# Nanobody mutations against a C40 family peptidase

The starting design was a 117-residue nanobody (VHH), modelled with both its CDR loops and its framework lying against a C40 family peptidase from Pseudomonadota. Every structure and outcome here was computed, and none was measured.

Target sequence: MPQAIPDWAADFVGLPFRVGGRDRSGLDCWGLLVVVLQERFGLDVPVFDGIDFAGDRDRGSIAQFMAEHMDNWIEVPVGQEQPGDGILLRMMGHPVHVGVVVARGWMLHIEQGIDACLERYDGPQWRRRVIGFYRYYVG

Starting binder: EVQLVESGGGLVQTGGSLRLSCTASGSISRFLLMGWYRQVPGTQYELVAGILSSGKTFYEDSVKGRFTISRDNAKNTLYLQMNSLKPEDTGMYYCAGILLPTFAASWGQGTQVTVSS

The two are predicted to dock like this:
Amino acid sequence: MPQAIPDWAADFVGLPFRVGGRDRSGLDCWGLLVVVLQERFGLDVPVFDGIDFAGDRDRGSIAQFMAEHMDNWIEVPVGQEQPGDGILLRMMGHPVHVGVVVARGWMLHIEQGIDACLERYDGPQWRRRVIGFYRYYVG
Amino acid sequence: EVQLVESGGGLVQTGGSLRLSCTASGSISRFLLMGWYRQVPGTQYELVAGILSSGKTFYEDSVKGRFTISRDNAKNTLYLQMNSLKPEDTGMYYCAGILLPTFAASWGQGTQVTVSS
Repeated sequence: MPQAIPDWAADFVGLPFRVGGRDRSGLDCWGLLVVVLQERFGLDVPVFDGIDFAGDRDRGSIAQFMAEHMDNWIEVPVGQEQPGDGILLRMMGHPVHVGVVVARGWMLHIEQGIDACLERYDGPQWRRRVIGFYRYYVG
Repeated sequence: EVQLVESGGGLVQTGGSLRLSCTASGSISRFLLMGWYRQVPGTQYELVAGILSSGKTFYEDSVKGRFTISRDNAKNTLYLQMNSLKPEDTGMYYCAGILLPTFAASWGQGTQVTVSS
């Protein structure tokens, strides 16, 4: 049996997409990960408010800010992922896509044109697109 | 900011080989992921080969066994060895590096690969 989806995951389903969004009124893929980790896991993940992941060409300021806040993510081996881990995926038209693991085989994610939703990352649509898993630790 | 410049594209016959290079203006060791993205005219680009900061690689199924990604951190250079090329591999190839946690990308301007029958 696949691991059951926790009840709390449903609280995020249907949240709307907004480029650069960082709260429940609108989220991008990073925003959804941050909000889930803050609300359900008590983790103060850097929000990077005002940074546009989808098309921002001002890489210098982004790179510097991230260098100051990057130390808290570690790679998790496939099969050892847990609820709250970030999942990194290939997606057409994007350099990379992000979701959050909510149960073994299940992620929450959001993309332009689609409200936040639950999908299988080990199913036919996503299985071959998974790049890896990452866990946030408070340092 | 890191600038990326691709080279090594060109015209080659089916079954041939090319080696793409992507030279960075600064250290590539900061990128979570560096990769080669392919865009066929009229489509969106997609990552076809990637290498993570850990050294782990991944490939789109259609290129597995034929393409090999590698990097040389001392030279700030990413490579894509493309063997057994097929007409389906024709497209613009872009190099990009991805930074955590925002997943912001630095992109090159692309190099054309054309595989003739």

Numbering runs sequentially along each chain and follows no antibody scheme.

The binder's CDR3 lay across a hydrophobic surface that included target W30, F48, M66, M70 and V96, while CDR1 reached target L88 and Y134. In CDR2, binder K56 formed a salt bridge with target E75, and binder F58 rested against target R90 and I131. The framework met the target loop from R90 to P95, with binder Y37 and Y45 hydrogen bonding to its backbone. Each step was compared with the current lead, initially this design.

## Step 1: R30L and T102P

The R30L and T102P double mutant looked like a large improvement in predicted binding. In CDR1, binder R30 had only grazed target A63, whereas leucine settled against target A63, Q64 and A67. In CDR3, binder T102 had touched target F48, F53 and M66, while proline sat against target C29.

Leucine plausibly suited the small nonpolar side chains nearby, and proline may have stiffened the loop in a useful shape. The step could not separate their contributions. Both were carried forward in the new lead.

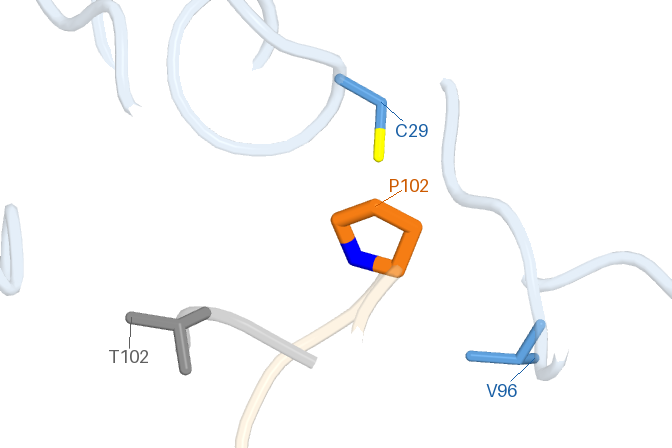
T102P near target C29 and V96, with the old binder laid onto the new pose, the old side chain in gray, the new one in orange and target residues in blue. Dashes in these pictures mark polar contacts in a single prediction; the discussion ignores those that don't recur across predictions.

## Step 2: L33P and K56D

With L33P and K56D applied, predicted binding fell sharply. Binder L33 in CDR1 had brushed target L88 and V96, and binder K56 had paired with target E75. The variant could not be placed reliably, so its contacts were unknown.

Aspartate would put a negative charge near the target's glutamate, and proline removes a backbone hydrogen bond donor. Either could have been responsible, and neither was kept.

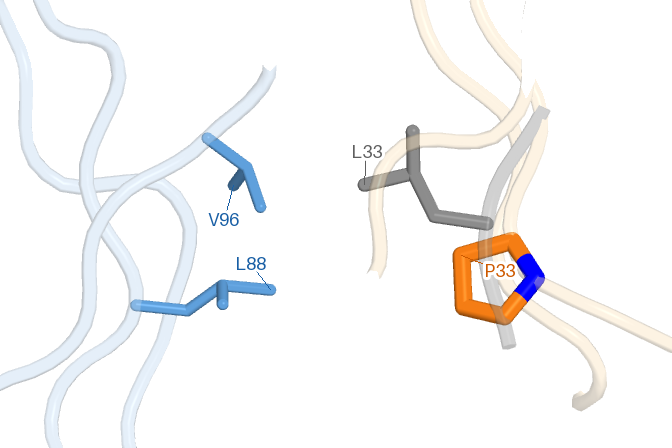
L33P near target L88 and V96, with the variant laid onto the earlier design's pose.

## Step 3: I98F

In the model, I98F made the binder far less sticky toward the target. Binder I98, early in CDR3, had nestled against target P95 and V96. With phenylalanine, no convincing arrangement of the complex emerged. The ring may have been too bulky for a space that accommodated isoleucine, and the current lead kept I98.

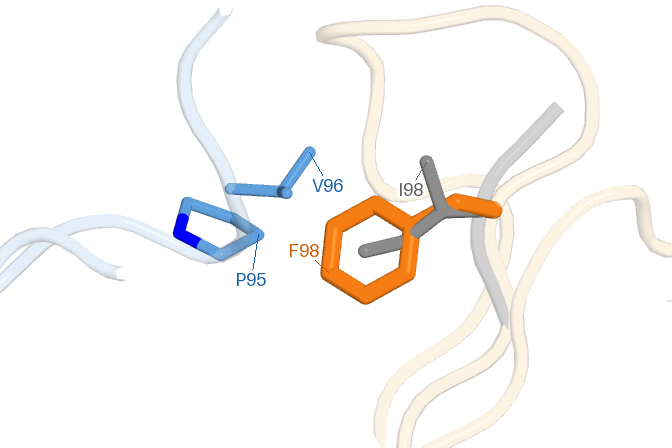
I98F near target P95 and V96, with the variant laid onto the earlier design's pose.

## Step 4: L32F

Upon L32F, the complex was predicted to form much more readily. In the current lead, binder L32 in CDR1 had no consistent contact with the target. Phenylalanine reached target M70, L88 and Y134. CDR3 also engaged this patch, with binder L100 and P101 meeting target M70 and P101 meeting target L88, although binder L30 left target A63.

The ring probably filled a hydrophobic gap that leucine could not span, and may have helped seat CDR3. L32F joined the lead.

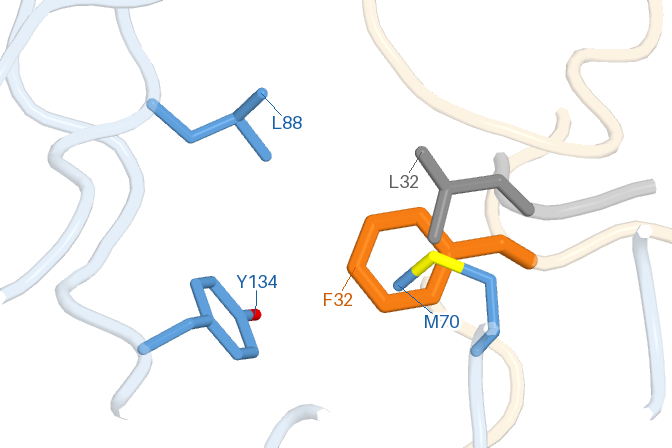
L32F with target M70, L88 and Y134.

## Step 5: F58W

The F58W mutant looked like a large step backward in the predictions. Tryptophan at this CDR2 position kept the phenylalanine's contacts with target R90 and I131 and added a hydrogen bond to the backbone of target V130. Binder E46 also gained a salt bridge with target R90.

However, binder K56 lost its hydrogen bond to the backbone of target I131, and binder P101 came away from target M70 and L88. Fitting the larger ring may have cost more across the interface than the new bonds returned. F58 stayed.

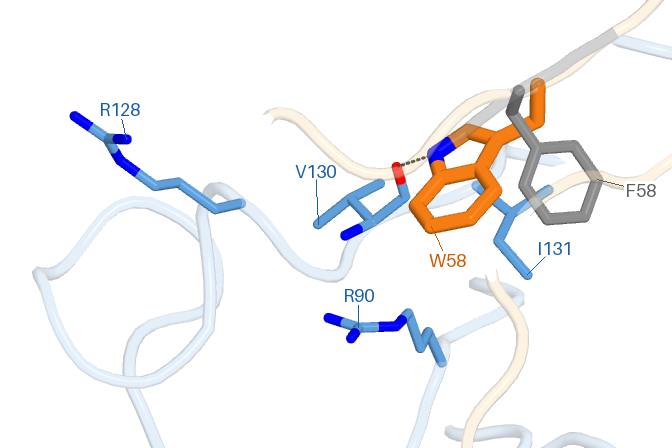
F58W with target R90, R128, V130 and I131.

## Step 6: K56R, L99W and L100Y

When K56R, L99W and L100Y were applied together, predicted binding went up. Binder R56 preserved the lysine's salt bridge with target E75 and its hydrogen bond to the backbone of target I131. In CDR3, W99 kept the leucine's contacts with target A63 and M66 and extended to target F53. Binder Y100 still covered target W30, F48, M66 and M70, but also reached target H69 and W73, hydrogen bonding to the latter.

This broad, aromatic-rich surface seemed to have room for larger rings, though the step did not isolate any one mutation. All three entered the current lead.

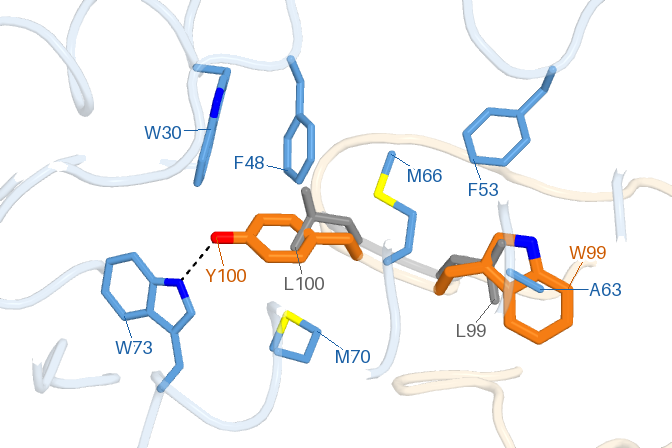
L100Y and L99W with target W30, F48, F53, A63, M66, M70 and W73.

## Step 7: F32W and P102M

F32W and P102M left the modelled binder much less sticky. Binder W32 held on to target M70 but lost the phenylalanine's contacts with target L88 and Y134. Binder P102 had by now been sitting among target C29, W30, V96 and V98, whereas methionine touched only target D28 and C29.

Both larger side chains thus covered less hydrophobic surface, suggesting a poorer fit in shape. Their separate costs were unknown, and both were dropped.

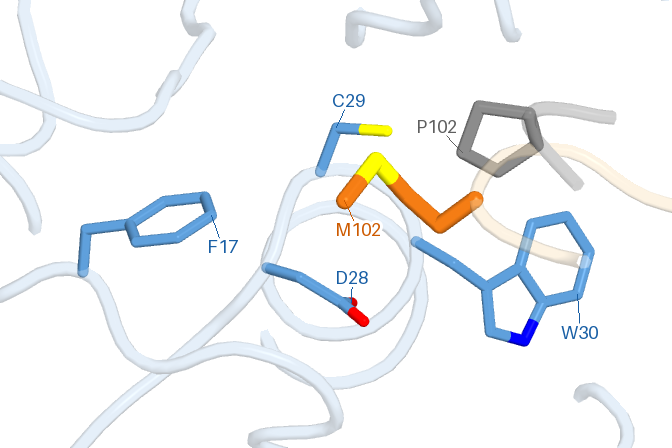
P102M near target F17, D28, C29 and W30, with the old binder laid onto the new pose.

## Step 8: S54G, R56N and F103I

With S54G, R56N and F103I, the predicted complex formed far less readily. In CDR2, glycine gave up the serine's faint contact with target E75. Binder N56 hydrogen bonded to that glutamate but lacked the arginine's salt bridge and its bond to the backbone of target I131. In CDR3, binder F103 had leaned on target W30 and F48, while isoleucine found no lasting partner.

Losing the charge pair, the aromatic packing or both could explain the drop. The current lead was unchanged.

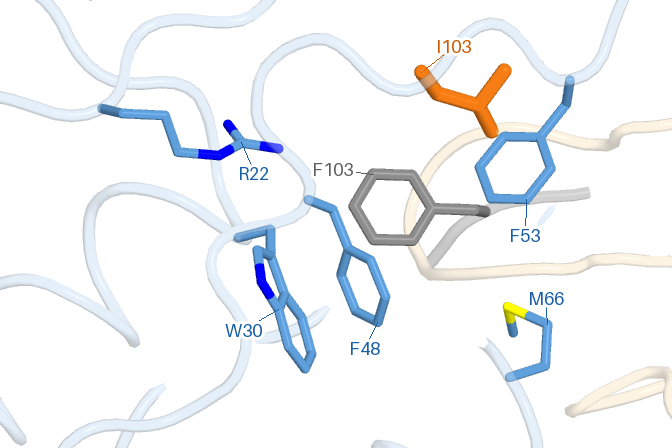
F103I with target R22, W30, F48, F53 and M66.

## Step 9: F32W, Y100S and P101K

The F32W, Y100S and P101K mutant looked like a major setback for predicted binding. Binder W32 reached target M70 and L88 but again missed target Y134. Serine lost all of binder Y100's hold on the target, including the hydrogen bond to target W73. Binder P101 had rested on target M70 and L88, whereas lysine merely skimmed target F48.

A small polar residue and a charged one were probably poor partners for this greasy surface, although tryptophan may have added to the loss. None was kept.

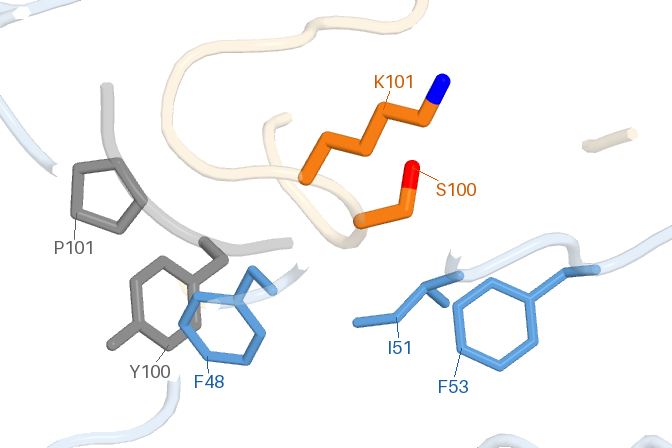
Y100S and P101K near target F48, I51 and F53, with the old binder laid onto the new pose.

## Step 10: L52P

Applying L52P lowered predicted binding steeply. Binder L52 in CDR2 had been in marginal contact with target E75 and Y134, and proline still grazed the tyrosine, so direct contacts explained little. Binder R56, however, lost its bond to the backbone of target I131, and CDR3 lost contacts with target V96 and M70. Proline may have distorted CDR2 enough to disturb the wider fit. L52 was retained.

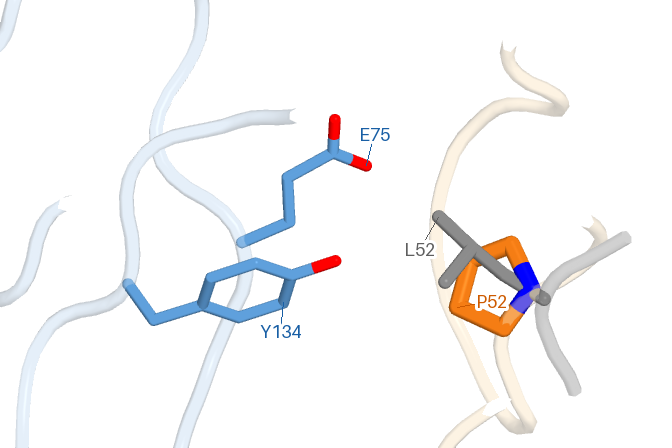
L52P with target E75 and Y134.

## Step 11: P101V, P102M and A104I

In the model, P101V, P102M and A104I made the binder less sticky. Binder V101 touched target W30 in place of target M70 and L88. Binder M102 also touched target W30, but lost the proline's contacts with target C29, V96 and V98. At binder position 104, isoleucine met target F53, where alanine had met target P95.

All three new side chains were hydrophobic, so the loss may have reflected a change in CDR3 shape without its prolines. The mutations were discarded.

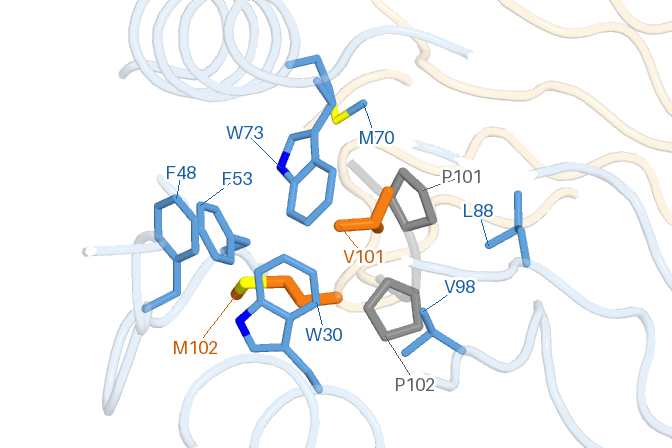
P102M and P101V with target W30, F48, F53, M70, W73, L88 and V98.

## Step 12: L52M

Upon L52M, the complex was expected to form less readily. Methionine made firmer contact with target E75 than leucine had, and binder S54 gained a hydrogen bond to the same residue. Meanwhile, binder F32 lost target M70, binder E46 lost target M92 and binder F58 lost target R90.

Leucine's value may have lain in supporting the surrounding binder surface, which methionine altered less severely than proline. The current lead kept leucine.

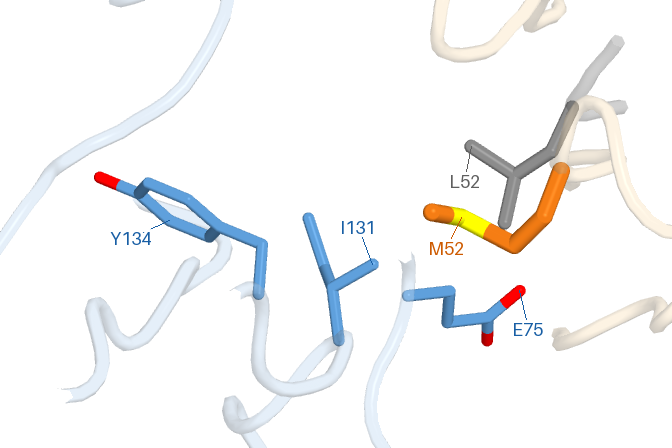
L52M with target E75, I131 and Y134.

## Step 13: L52E and P101M

The L52E and P101M mutant looked like a long step backward in predicted binding. No trustworthy placement was found, leaving no new contacts to inspect. Glutamate would bring a like charge near target E75, which binder L52 had grazed. Methionine would replace the rigid proline that had sat against target M70 and L88. Either might have unsettled the complex, and neither was carried forward.

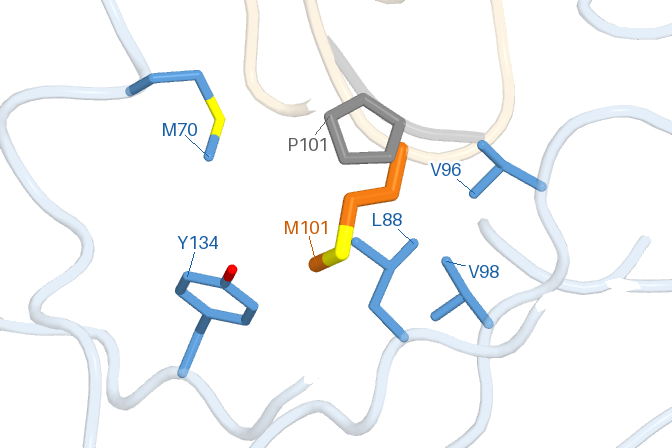
P101M with target M70, L88, V96, V98 and Y134.

## Step 14: R56K

When R56K restored the original lysine, predicted binding went down substantially. Lysine made the same salt bridge with target E75 and the same hydrogen bond to the backbone of target I131, so local contacts did not explain the result. The binder sat differently, however, gaining some CDR3 contacts while its F32 lost target Y134, its I98 lost target V96 and its W99 lost target M66.

Arginine's longer reach may have let CDR2 anchor while the other loops stayed seated. This single reversal supported R56 in the current lead, and arginine stayed.

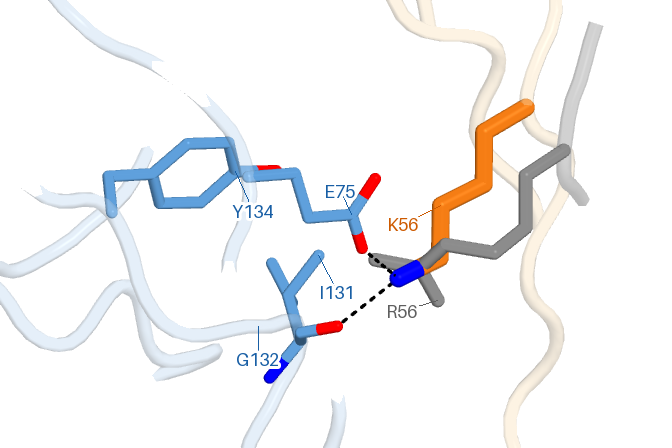
R56K with target E75, I131, G132 and Y134.

## Step 15: P102R

P102R rendered the binder far less sticky in the model. Arginine kept the proline's contact with target C29 but lost target W30, V96 and V98. Its CDR3 neighbors loosened too, with binder I98 leaving target V96, Y100 leaving target H69 and P101 leaving target M70.

Together with the methionine variants, this suggested that the site suited a compact, rigid residue better than a long, flexible one. P102 was kept.

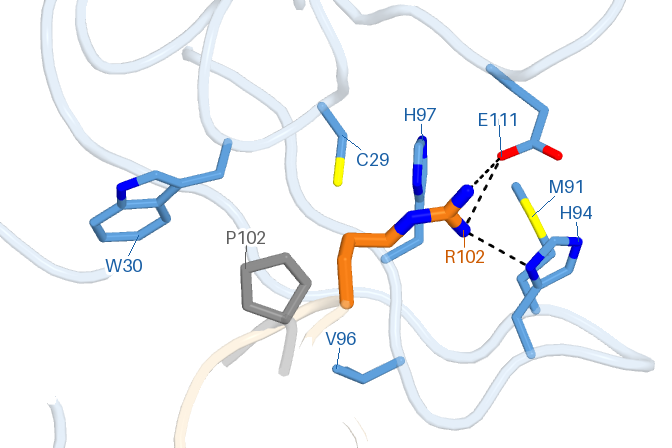
P102R with target C29, W30, M91, H94, V96, H97 and E111.

## The final design

The best design overall came from step 6 and carried R30L, L32F, K56R, L99W, L100Y and T102P. Its predicted binding was far better than the starting design's, and its interface was modelled with confidence.

Final binder: EVQLVESGGGLVQTGGSLRLSCTASGSISLFFLMGWYRQVPGTQYELVAGILSSGRTFYEDSVKGRFTISRDNAKNTLYLQMNSLKPEDTGMYYCAGIWYPPFAASWGQGTQVTVSS

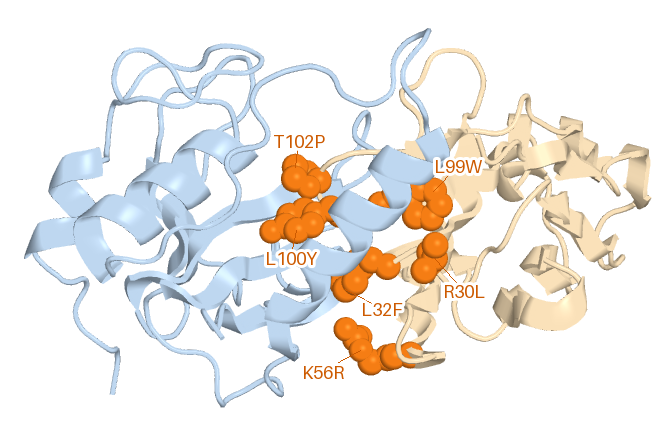
The whole final complex, with the target in pale blue, the binder in pale orange and side chains that differ from the start as orange spheres.

## What this target wants from a binder

The predictions favored broad hydrophobic coverage by CDR3. Binder W99, Y100 and F103 spread aromatic rings over target W30, F48, F53, M66 and M70, with Y100 also hydrogen bonding to target W73, although none of these was tested alone. Compact residues completed the fit, with binder I98 against target P95 and V96, and prolines at binder positions 101 and 102. In CDR1, phenylalanine was favored at binder position 32, spanning target M70, L88 and Y134.

In CDR2, the predictions favored arginine at binder position 56 facing target E75, phenylalanine at 58 against target R90 and I131, and leucine at 52 despite its slight contact. The unmutated framework supplied backbone hydrogen bonds along the target's R90 to P95 loop, and salt bridges from binder E46 and D61 to target R90 and R128.

Single mutations argued against a bulkier ring at binder position 58, phenylalanine at 98, proline or methionine at 52, lysine at 56 and arginine at 102. Combined mutations gave less certain warnings against acidic residues near target E75, tryptophan at binder position 32, proline at 33, and small polar or charged residues at 100 and 101. Overall, a new local contact was favored only when the rest of the interface stayed largely in place.